The surface this antibody Fv covers on its target, a bacterial DNA-entry nuclease, is made of helices and neighboring loops, where charged side chains lie among nonpolar ones.

Target sequence: MTHDIVATISKSDFPETAQHIQDAIKNGHPDIVTISRLKATERRAESLKGIATKKGFDRDEWPMAIFKEGGKGASVRYISPSDNRGAGAAIMHALKGKLKDTRVLFRIID

Starting design: VH: QVQLQQPGAELVQPGTSVRLSCKASGYTFTSHFIHWVKQRPGQGLEWIGEIFAIPVITNYNEKFKTKATLTVDKSSSTAYMQLSSLTSEDSAVYYCTRGDKDANVFQYWGQGTLVTVSA VL: DIQMTQSPASLSASVGETVTITCRASGNVDDYVAWYQQKQGKSPQLLVYNTNTLADGVPSRFSGSESGTQYSLKINSLQPEDFGSYYCQHTLYPPYTFGSGTKLELK

Here is the predicted structure of the unmutated complex.
């Protein structure tokens, strides 16, 4: 096994985030990611470097900046703020209490 | 500028309920958890719980799960905490604070609401 | 639940001295430890997060460190405005428990 836990994202609840993750994985981004919260701000700055904000949208990242595999070269997509923030909160809730270096397999359900 | 606005005081009767408010401004309300913290006079800080607006996600300190109920009104950017079955042990200052999205860092605090429970 | 055992409960020191306040976590918190200052009648103010990162505007005389499950806040060259209460907190997962506090009094 190359992962320690499985996390799921509901496509019915978060269609834009789920589609972005699926597309990113098809394009060669990992579906197994490693928790590394302490460097998240730096990784987010690197992943969003040169990608302008867009009114009415958030810049979604896969892998997310809370993962070691995030940062420079991450897939970035403009999605609605409600989808992005709701999915982000759900993911952070699912990962509460999981230690750094925990490997997480993400699966899209529905 | 991020602000969390709380009423200064509430005087309440034992056995009743009170709903405390925390009005957020200066940031997107639906993008962060709001946390609640209790401080009895001359004593330390106790984390009560947290709430996220959309989807509604709550986590409670087990100690408070039957005492406190957290809700939000996203149209007014206001978080609420209802305290039920009030006793003198509930007399305290109650703070709301915003968690930072990266690390649950409590940078921004309301000024606190002093709840006094007296017969 | 992770408990944060803070010491000392109170501490008296003179301006110019260096003081250290400690917290022991009852389990692994992955260095998600914050420190707060609270002046009497005021809200807590964040000093340090993630063990050793200073919050914006906090003077460099404050520093945080760790050794295993023990976390420390150090105040170099104590100033009159540094008196008040100090609290540690872990922020890894709920409940995000606080230490019992340290009251720092200037002589």
């Amino acid at each position: 096994m190359t992962h320690d836990i499985v996390a799921t994202i509901s496509k019915s609840d978060f269609p834009e985030t789920a589609q972005h993750i699926q597309d990113a994985i098809k394009n060669g981004h990992p579906d197994i990611v490693t928790i590394s919260r302490l460097k998240a701000t730096e990784r987010r700055a690197e992943s969003l470097k040169g990608i302008a904000t867009k009114k009415g949208f958030d810049r979604d990242e896969w892998p997310m900046a809370i993962f070691k595999e995030g940062g420079k070269g991450a897939s970035v997509r403009y999605i609605s703020p409600s989808d992005n923030r709701g999915a982000g909160a759900a993911i952070m809730h699912a990962l509460k209490g999981k230690l750094k270096d925990t490997r997480v397999l993400f699966r899209i359900i529905d | 500028q991020v602000q969390l606005q709380q009423p200064g005081a509430e005087l309440v009767q034992p056995g009743t309920s009170v709903r405390l408010s925390c009005k957020a401004s200066g940031y997107t309300f639906t993008s962060h958890f709001i946390h609640w913290v209790k401080q009895r006079p001359g004593q330390g800080l106790e984390w009560i719980g947290e709430i996220f607006a959309i989807p509604v996600i709550t986590n409670y300190n087990e100690k408070f799960k039957t005492k406190a109920t957290l809700t939000v009104d996203k149209s007014s950017s206001t978080a609420y905490m209802q305290l039920s079955s009030l006793t003198s042990e509930d007399s305290a200052v109650y703070y709301c604070t915003r968690g930072d999205k990266d690390a649950n860092v409590f940078q921004y605090w309301g000024q606190g609401t002093l709840v006094t429970v007296s017969a | 639940d992770i408990q944060m055992t803070q010491s000392p409960a109170s501490l008296s020191a003179s301006v110019g001295e260096t003081v250290t306040i400690t917290c022991r976590a009852s389990g692994n918190v992955d260095d998600y430890v914050a420190w707060y200052q609270q002046k009497q009648g005021k809200s807590p103010q964040l000093l340090v997060y993630n063990t050793n990162t200073l919050a914006d505007g906090v003077p460099s005389r404050f520093s945080g460190s760790e050794s295993g499950t023990q976390y420390s806040l150090k105040i170099n060259s104590l100033q009159p405005e540094d008196f008040g209460s100090y609290y540690c907190q872990h922020t890894l997962y709920p409940p995000y428990t606080f230490g019992s506090g340290t009251k720092l009094e200037l002589k």

All structures and binding outcomes here are computational estimates, and none has been measured. Antibody residues are marked VH or VL, and unmarked residues belong to the target. Numbering is sequential along each chain. Each mutant is made from, and compared with, the working design, meaning the best so far.

Problem: VH Pro55 rests against Phe14 and Gly86, and VL Tyr32 against Arg37 and Leu38. What do VH Pro55Leu and VL Tyr32Asp do together?

Solution: Predicted binding is weaker, with no reliable pose, so the starting design stays. Losing proline's rigidity or the aromatic cover over Leu38 could be responsible.

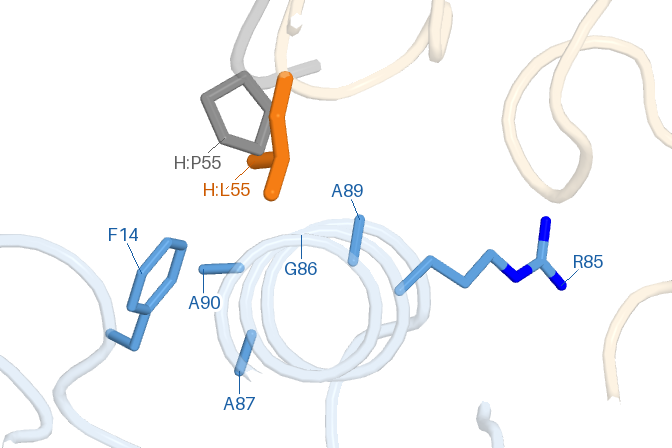
VH Pro55Leu laid onto the earlier pose near Phe14 and Gly86, with the old side chain gray, the new one orange and target residues blue. Here and below, any dashes link polar atoms that lie close in one sampled model; the description keeps to bonds found in a majority of the models.

Problem: VH Phe52 contacts Arg85 and Ala89. What follows from VH Phe52Tyr combined with VH Pro55His, at the position facing Phe14 and Gly86?

Solution: The pair is computed to be unfavorable and is dropped. The binding geometry is uncertain, but both mutations add polar groups where nonpolar packing may be preferred.

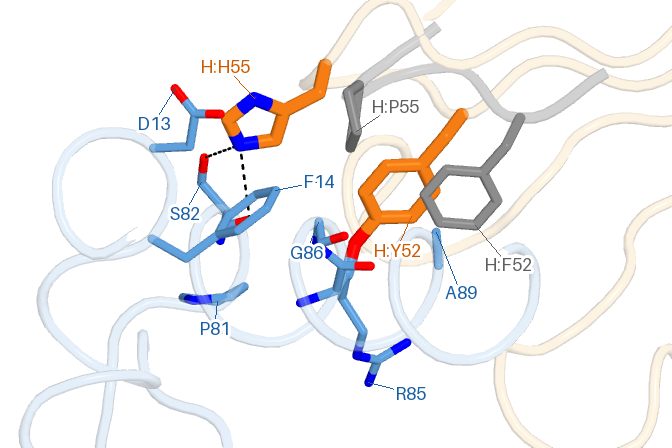
VH Phe52Tyr and VH Pro55His with Phe14, Arg85, Gly86 and Ala89.

Problem: VH Glu50 forms a salt bridge with Lys96, which VL Pro94 also touches. How does a mutant with VH Glu50Tyr and VL Pro94Thr fare?

Solution: The modelled interaction gets weaker, and no clear pose emerges. Tyrosine cannot balance the lysine's charge as glutamate does, though the lost proline may matter too.

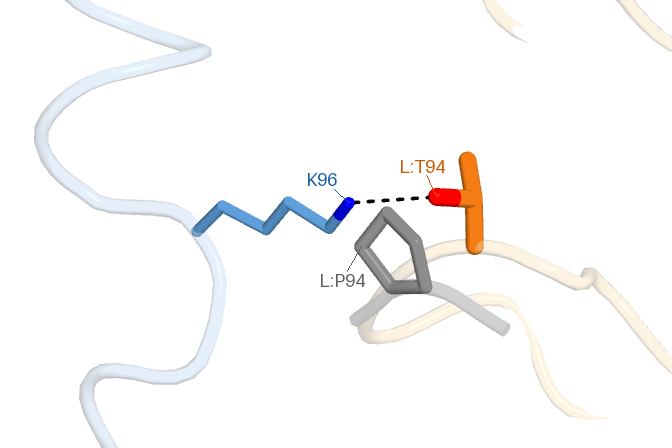
VL Pro94Thr beside Lys96.

Problem: VH Asp102 pairs with the charge of Arg44, and VL Tyr96 hydrogen-bonds to Lys96. What happens with VH Asp102Tyr and VL Tyr96Arg?

Solution: This mutant is expected to be a weaker binder and cannot be placed with confidence. Removing an acid and adding a base plausibly suits these positive partners poorly.

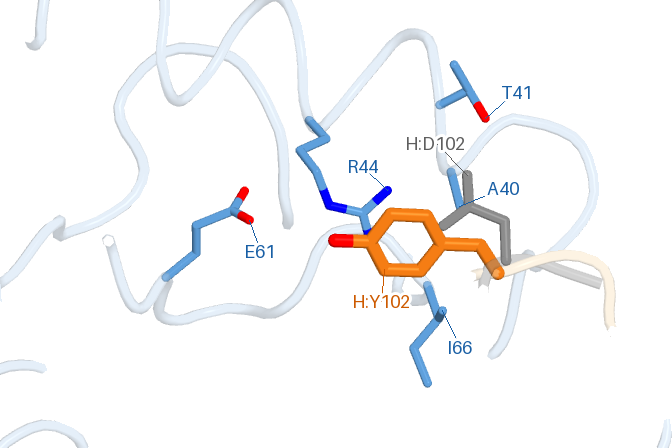
VH Asp102Tyr laid onto the earlier pose near Ala40 and Arg44.

Problem: VL Tyr32 covers Arg37 and Leu38, while VL Leu92 grazes Arg37 and the loop from Gly97 to Leu99. What is the effect of VL Tyr32Phe with VL Leu92His?

Solution: The modelled interface deteriorates, leaving the pose in doubt. The missing hydroxyl or a more polar side chain near Leu99 might be the cause.

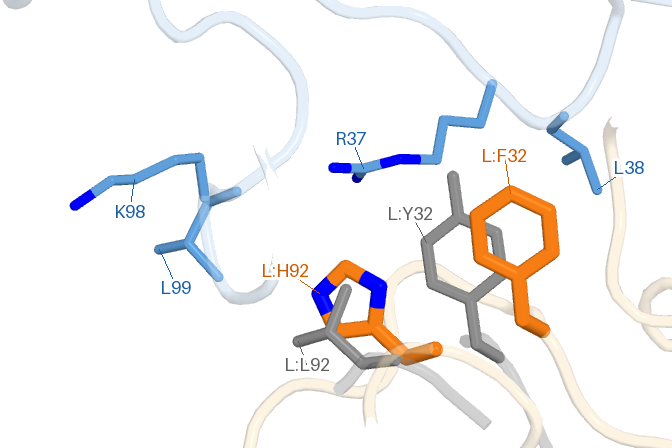
VL Tyr32Phe and VL Leu92His with Arg37, Leu38, Lys98 and Leu99.

Problem: VH Thr30 only brushes Arg85, and VH Ile57 lies against Ala89 and His93. How do VH Thr30Leu and VH Ile57Asp change things?

Solution: Predicted binding weakens, and the model settles on no dependable arrangement. Burying a charge against Ala89 is a likely cost, although the mutations are not separated.

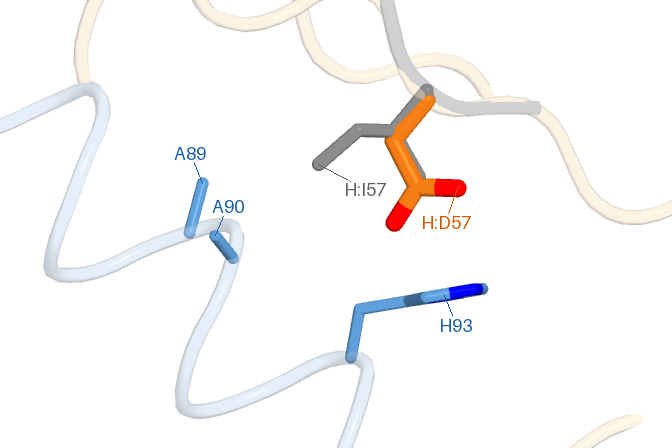
VH Ile57Asp laid onto the earlier pose near Ala89, Ala90 and His93.

Problem: VH Ser31 sits against Arg85. What does VH Ser31Pro do by itself?

Solution: It is computed to be unfavorable, with an uncertain pose. Proline removes a backbone hydrogen-bond donor and may distort this CDR-H1 loop.

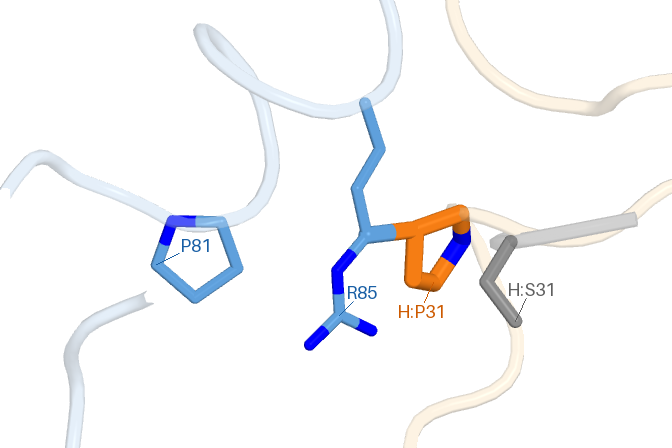
VH Ser31Pro beside Pro81 and Arg85.

Problem: What if VH Ile57Tyr alone alters the side chain contacting Ala89 and His93?

Solution: The modelled interaction is weaker and yields no trustworthy pose. The ring may be too bulky for this spot on the helix. The starting design is still the working design.

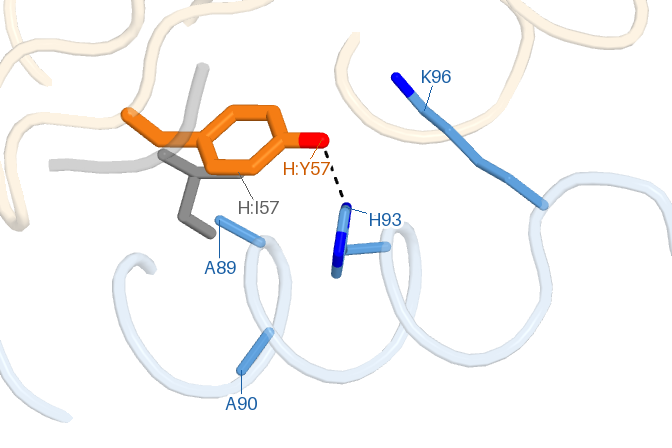
VH Ile57Tyr with Ala89, Ala90, His93 and Lys96.

Problem: VL Tyr32 touches Arg37 and Leu38, whereas VL Thr53 has no steady partner. What comes of VL Tyr32Met with VL Thr53Arg?

Solution: Predicted binding is much stronger, and both mutations enter the working design. VL Arg53 forms a salt bridge with Glu42, and VL Met32 keeps contact with Arg37. VL Asp30 gains a salt bridge to Arg37, and VL Asn28 meets Leu99. The new charge pairs probably help, perhaps with flexible methionine making room, but neither mutation can be credited alone.

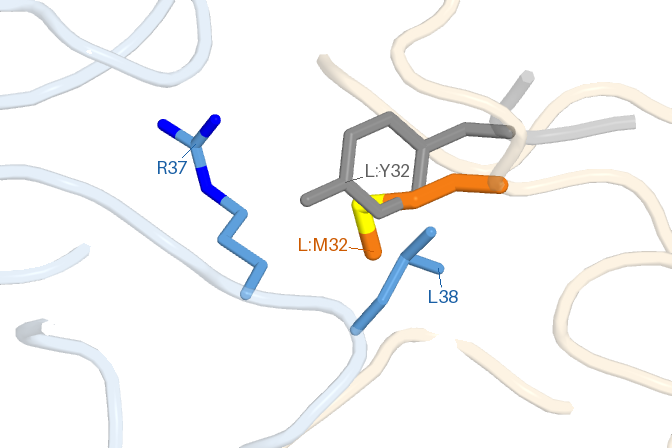
VL Tyr32Met beside Arg37 and Leu38.

Problem: VL Met32 now lies against Arg37, and VL Pro94 against Lys96. How does the reversion VL Met32Tyr fare alongside VL Pro94Tyr?

Solution: A weaker binder is expected, so neither is kept. VL Tyr32 regains Leu38, VL Tyr94 touches Lys96, VH Phe33 meets Ala89, and VL Leu92 makes a backbone hydrogen bond with Gly97. However, VL Asp30 loses its salt bridge to Arg37, and VL Tyr93 leaves Lys96. These losses may outweigh the gains.

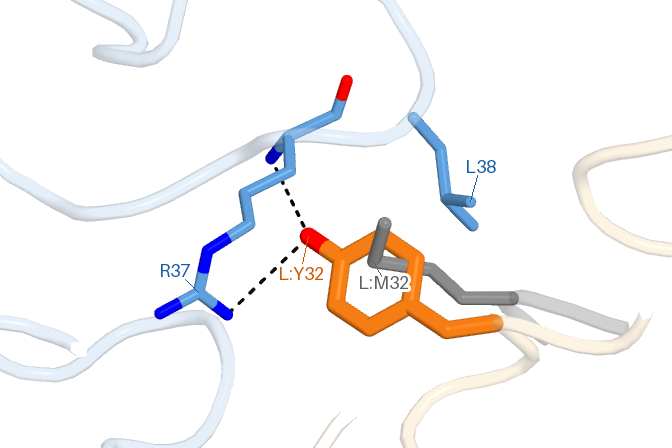
VL Met32Tyr beside Arg37 and Leu38.

Problem: VH Asn59 hydrogen-bonds to His93. VL Asp30 pairs with Arg37, contacts Leu99 and Lys100, and hydrogen-bonds to the Lys100 backbone. What do VH Asn59Leu and VL Asp30Trp bring?

Solution: The modelled interface deteriorates sharply, and no convincing pose remains. Both mutations trade polar partners for hydrophobic bulk, which probably leaves target groups unsatisfied.

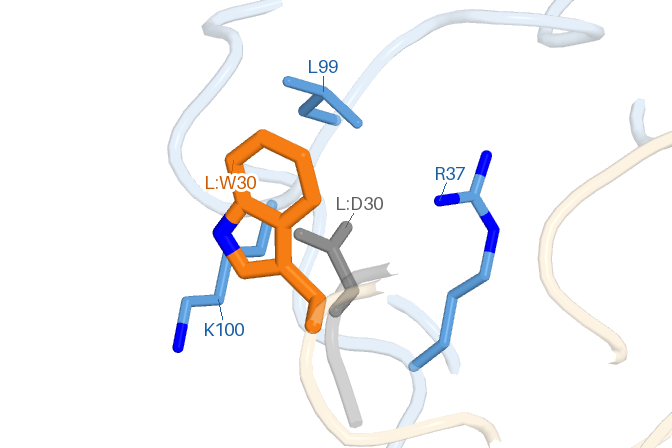
VL Asp30Trp laid onto the earlier pose near Arg37, Leu99 and Lys100.

Problem: What if VL Asp30Trp, at the position facing Arg37, Leu99 and Lys100, comes instead with VH Ser31Trp, at the position facing Arg85?

Solution: Predicted binding is weaker, and the working design stands. The antibody shifts: VL Trp30 lies on Ile35 and Arg37, while VH Trp31 reaches Gly56 and Pro81 and makes a backbone hydrogen bond to Arg85. Other VH contacts form, but CDR-H2 loses contacts with Gly86, Ala89 and His93. The new packing apparently fails to repay these losses and the missing aspartate.

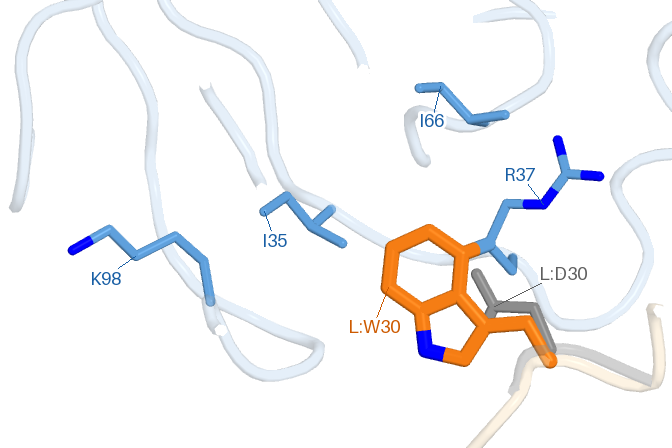
VL Asp30Trp near Ile35, Arg37 and Lys98, with the old binder laid onto the new pose.

Problem: VH Phe33 skims Ala89, and VL Arg53 pairs with Glu42. What results from VH Phe33Val and VL Arg53Phe?

Solution: The combination is computed to be highly unfavorable, with no secure pose. Losing the salt bridge is a plausible cause, though shrinking VH Phe33 could also unsettle nearby loops.

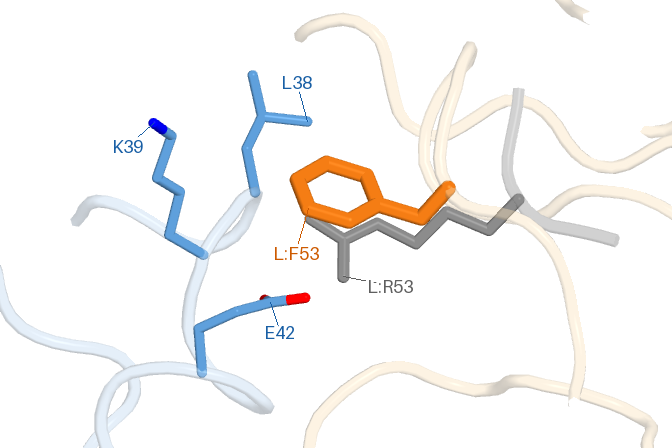
VL Arg53Phe with Leu38, Lys39 and Glu42.

Problem: VL Asn50 rests on Leu38. What does VL Asn50Asp, similar in shape but charged, do?

Solution: The modelled interaction gets weaker, so asparagine stays. Aspartate still touches Leu38, and the contacts offer no explanation. A charge beside this nonpolar residue may be costly to bury.

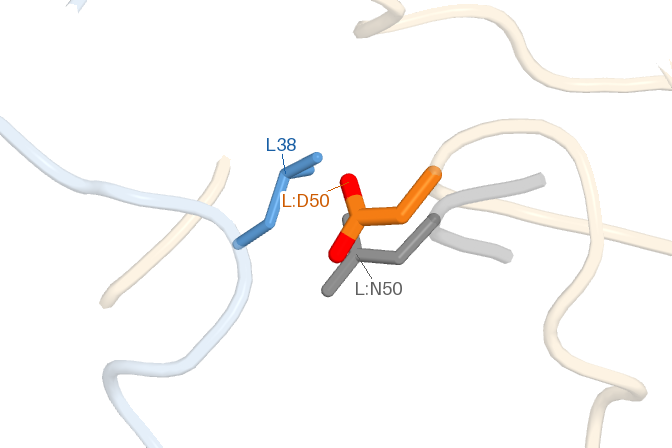
VL Asn50Asp beside Leu38.

Problem: VH Ile57 still contacts Ala89 and His93. What is the effect of VH Ile57Leu?

Solution: This mutant is expected to be a much stronger binder and becomes the working design. Leucine touches the same residues, and VL Tyr93 loses contact with Lys96, so the contacts do not explain the gain. Branching farther from the backbone may fit the helix better, without the charge of aspartate or the bulk of tyrosine.

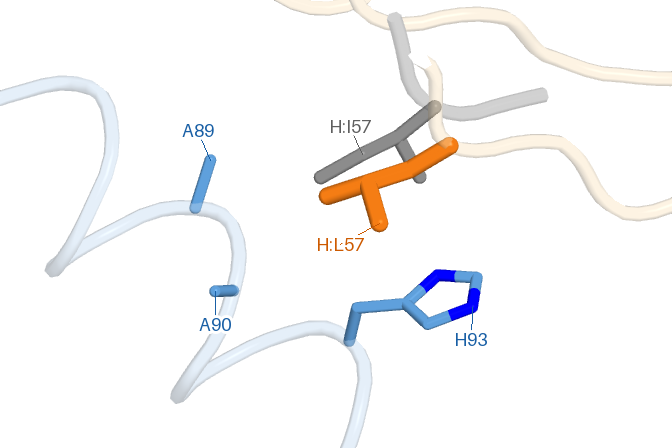
VH Ile57Leu with Ala89, Ala90 and His93.

Problem: VL Leu92 lightly touches Arg37 and the Gly97 to Leu99 loop, and VL Tyr93 rests on Gly97. What happens with VL Leu92Phe and VL Tyr93Glu?

Solution: The modelled interface improves, and both are carried forward. VL Phe92 lies against Gly97, Lys98 and Leu99, and VL Glu93 retains Gly97, although VH Asn59 loses its hydrogen bond to His93. Fuller packing may help, as may an acid near a lysine-rich loop, but their shares are unknown.

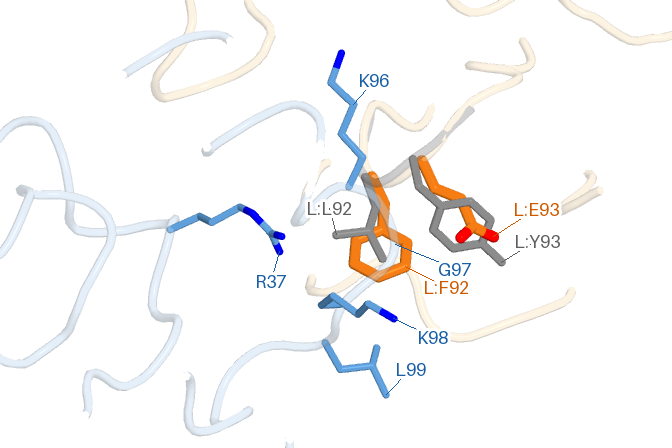
VL Leu92Phe and VL Tyr93Glu with Arg37 and the loop from Lys96 to Leu99.

Problem: VH Asp102 touches Ala40 and forms a salt bridge with Arg44. What does the longer acid in VH Asp102Glu do?

Solution: Predicted binding is essentially unchanged, and aspartate is retained. Glutamate contacts Ile66 and Met92 instead, so new packing may roughly offset the lost salt bridge.

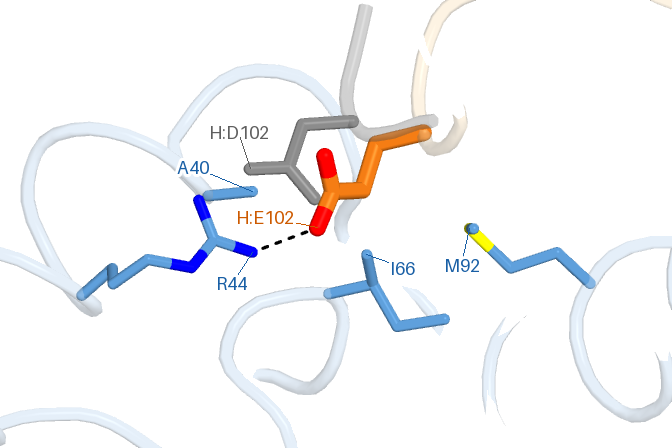
VH Asp102Glu among Ala40, Arg44, Ile66 and Met92.

The best design overall carries VH Ile57Leu and VL Tyr32Met, Thr53Arg, Leu92Phe and Tyr93Glu. It has a confidently modelled interface and is predicted to bind much more strongly than the starting design.

Final design: VH: QVQLQQPGAELVQPGTSVRLSCKASGYTFTSHFIHWVKQRPGQGLEWIGEIFAIPVLTNYNEKFKTKATLTVDKSSSTAYMQLSSLTSEDSAVYYCTRGDKDANVFQYWGQGTLVTVSA VL: DIQMTQSPASLSASVGETVTITCRASGNVDDMVAWYQQKQGKSPQLLVYNTNRLADGVPSRFSGSESGTQYSLKINSLQPEDFGSYYCQHTFEPPYTFGSGTKLELK

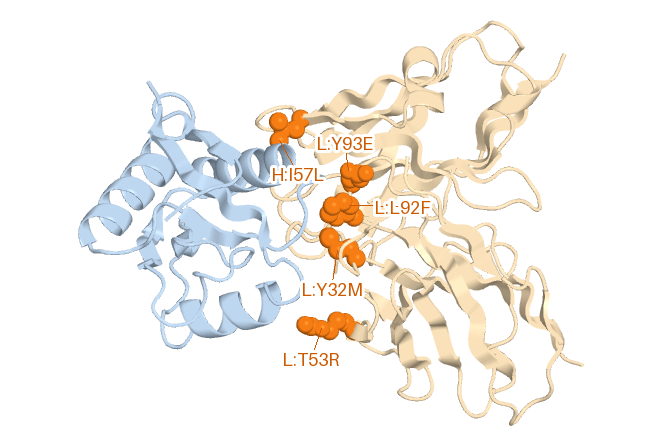
The whole final complex, with the target pale blue, the binder pale orange and side chains that differ from the start as orange spheres.

For this target, the predictions favor charges placed opposite specific partners: VL Arg53 at Glu42, VL Asp30 at Arg37, and VH Glu50, joined by the hydrogen bond from VL Tyr96, at Lys96. Either aspartate or glutamate serves at VH 102. They also favor well-fitted nonpolar packing, most clearly leucine at VH 57 against Ala89 and His93, with VH Phe52 and VH Pro55 along the same helix. Flexible VL Met32 at Arg37, and aromatic VL Phe92 with acidic VL Glu93 along the Gly97 loop, are supported only as parts of paired mutations.

The predictions argue against tyrosine at VH 57, proline at VH 31 and aspartate at VL 50. On the less direct evidence of double mutants, they also discourage an acid at VH 57 and aromatic replacements for the charged residues that form salt bridges.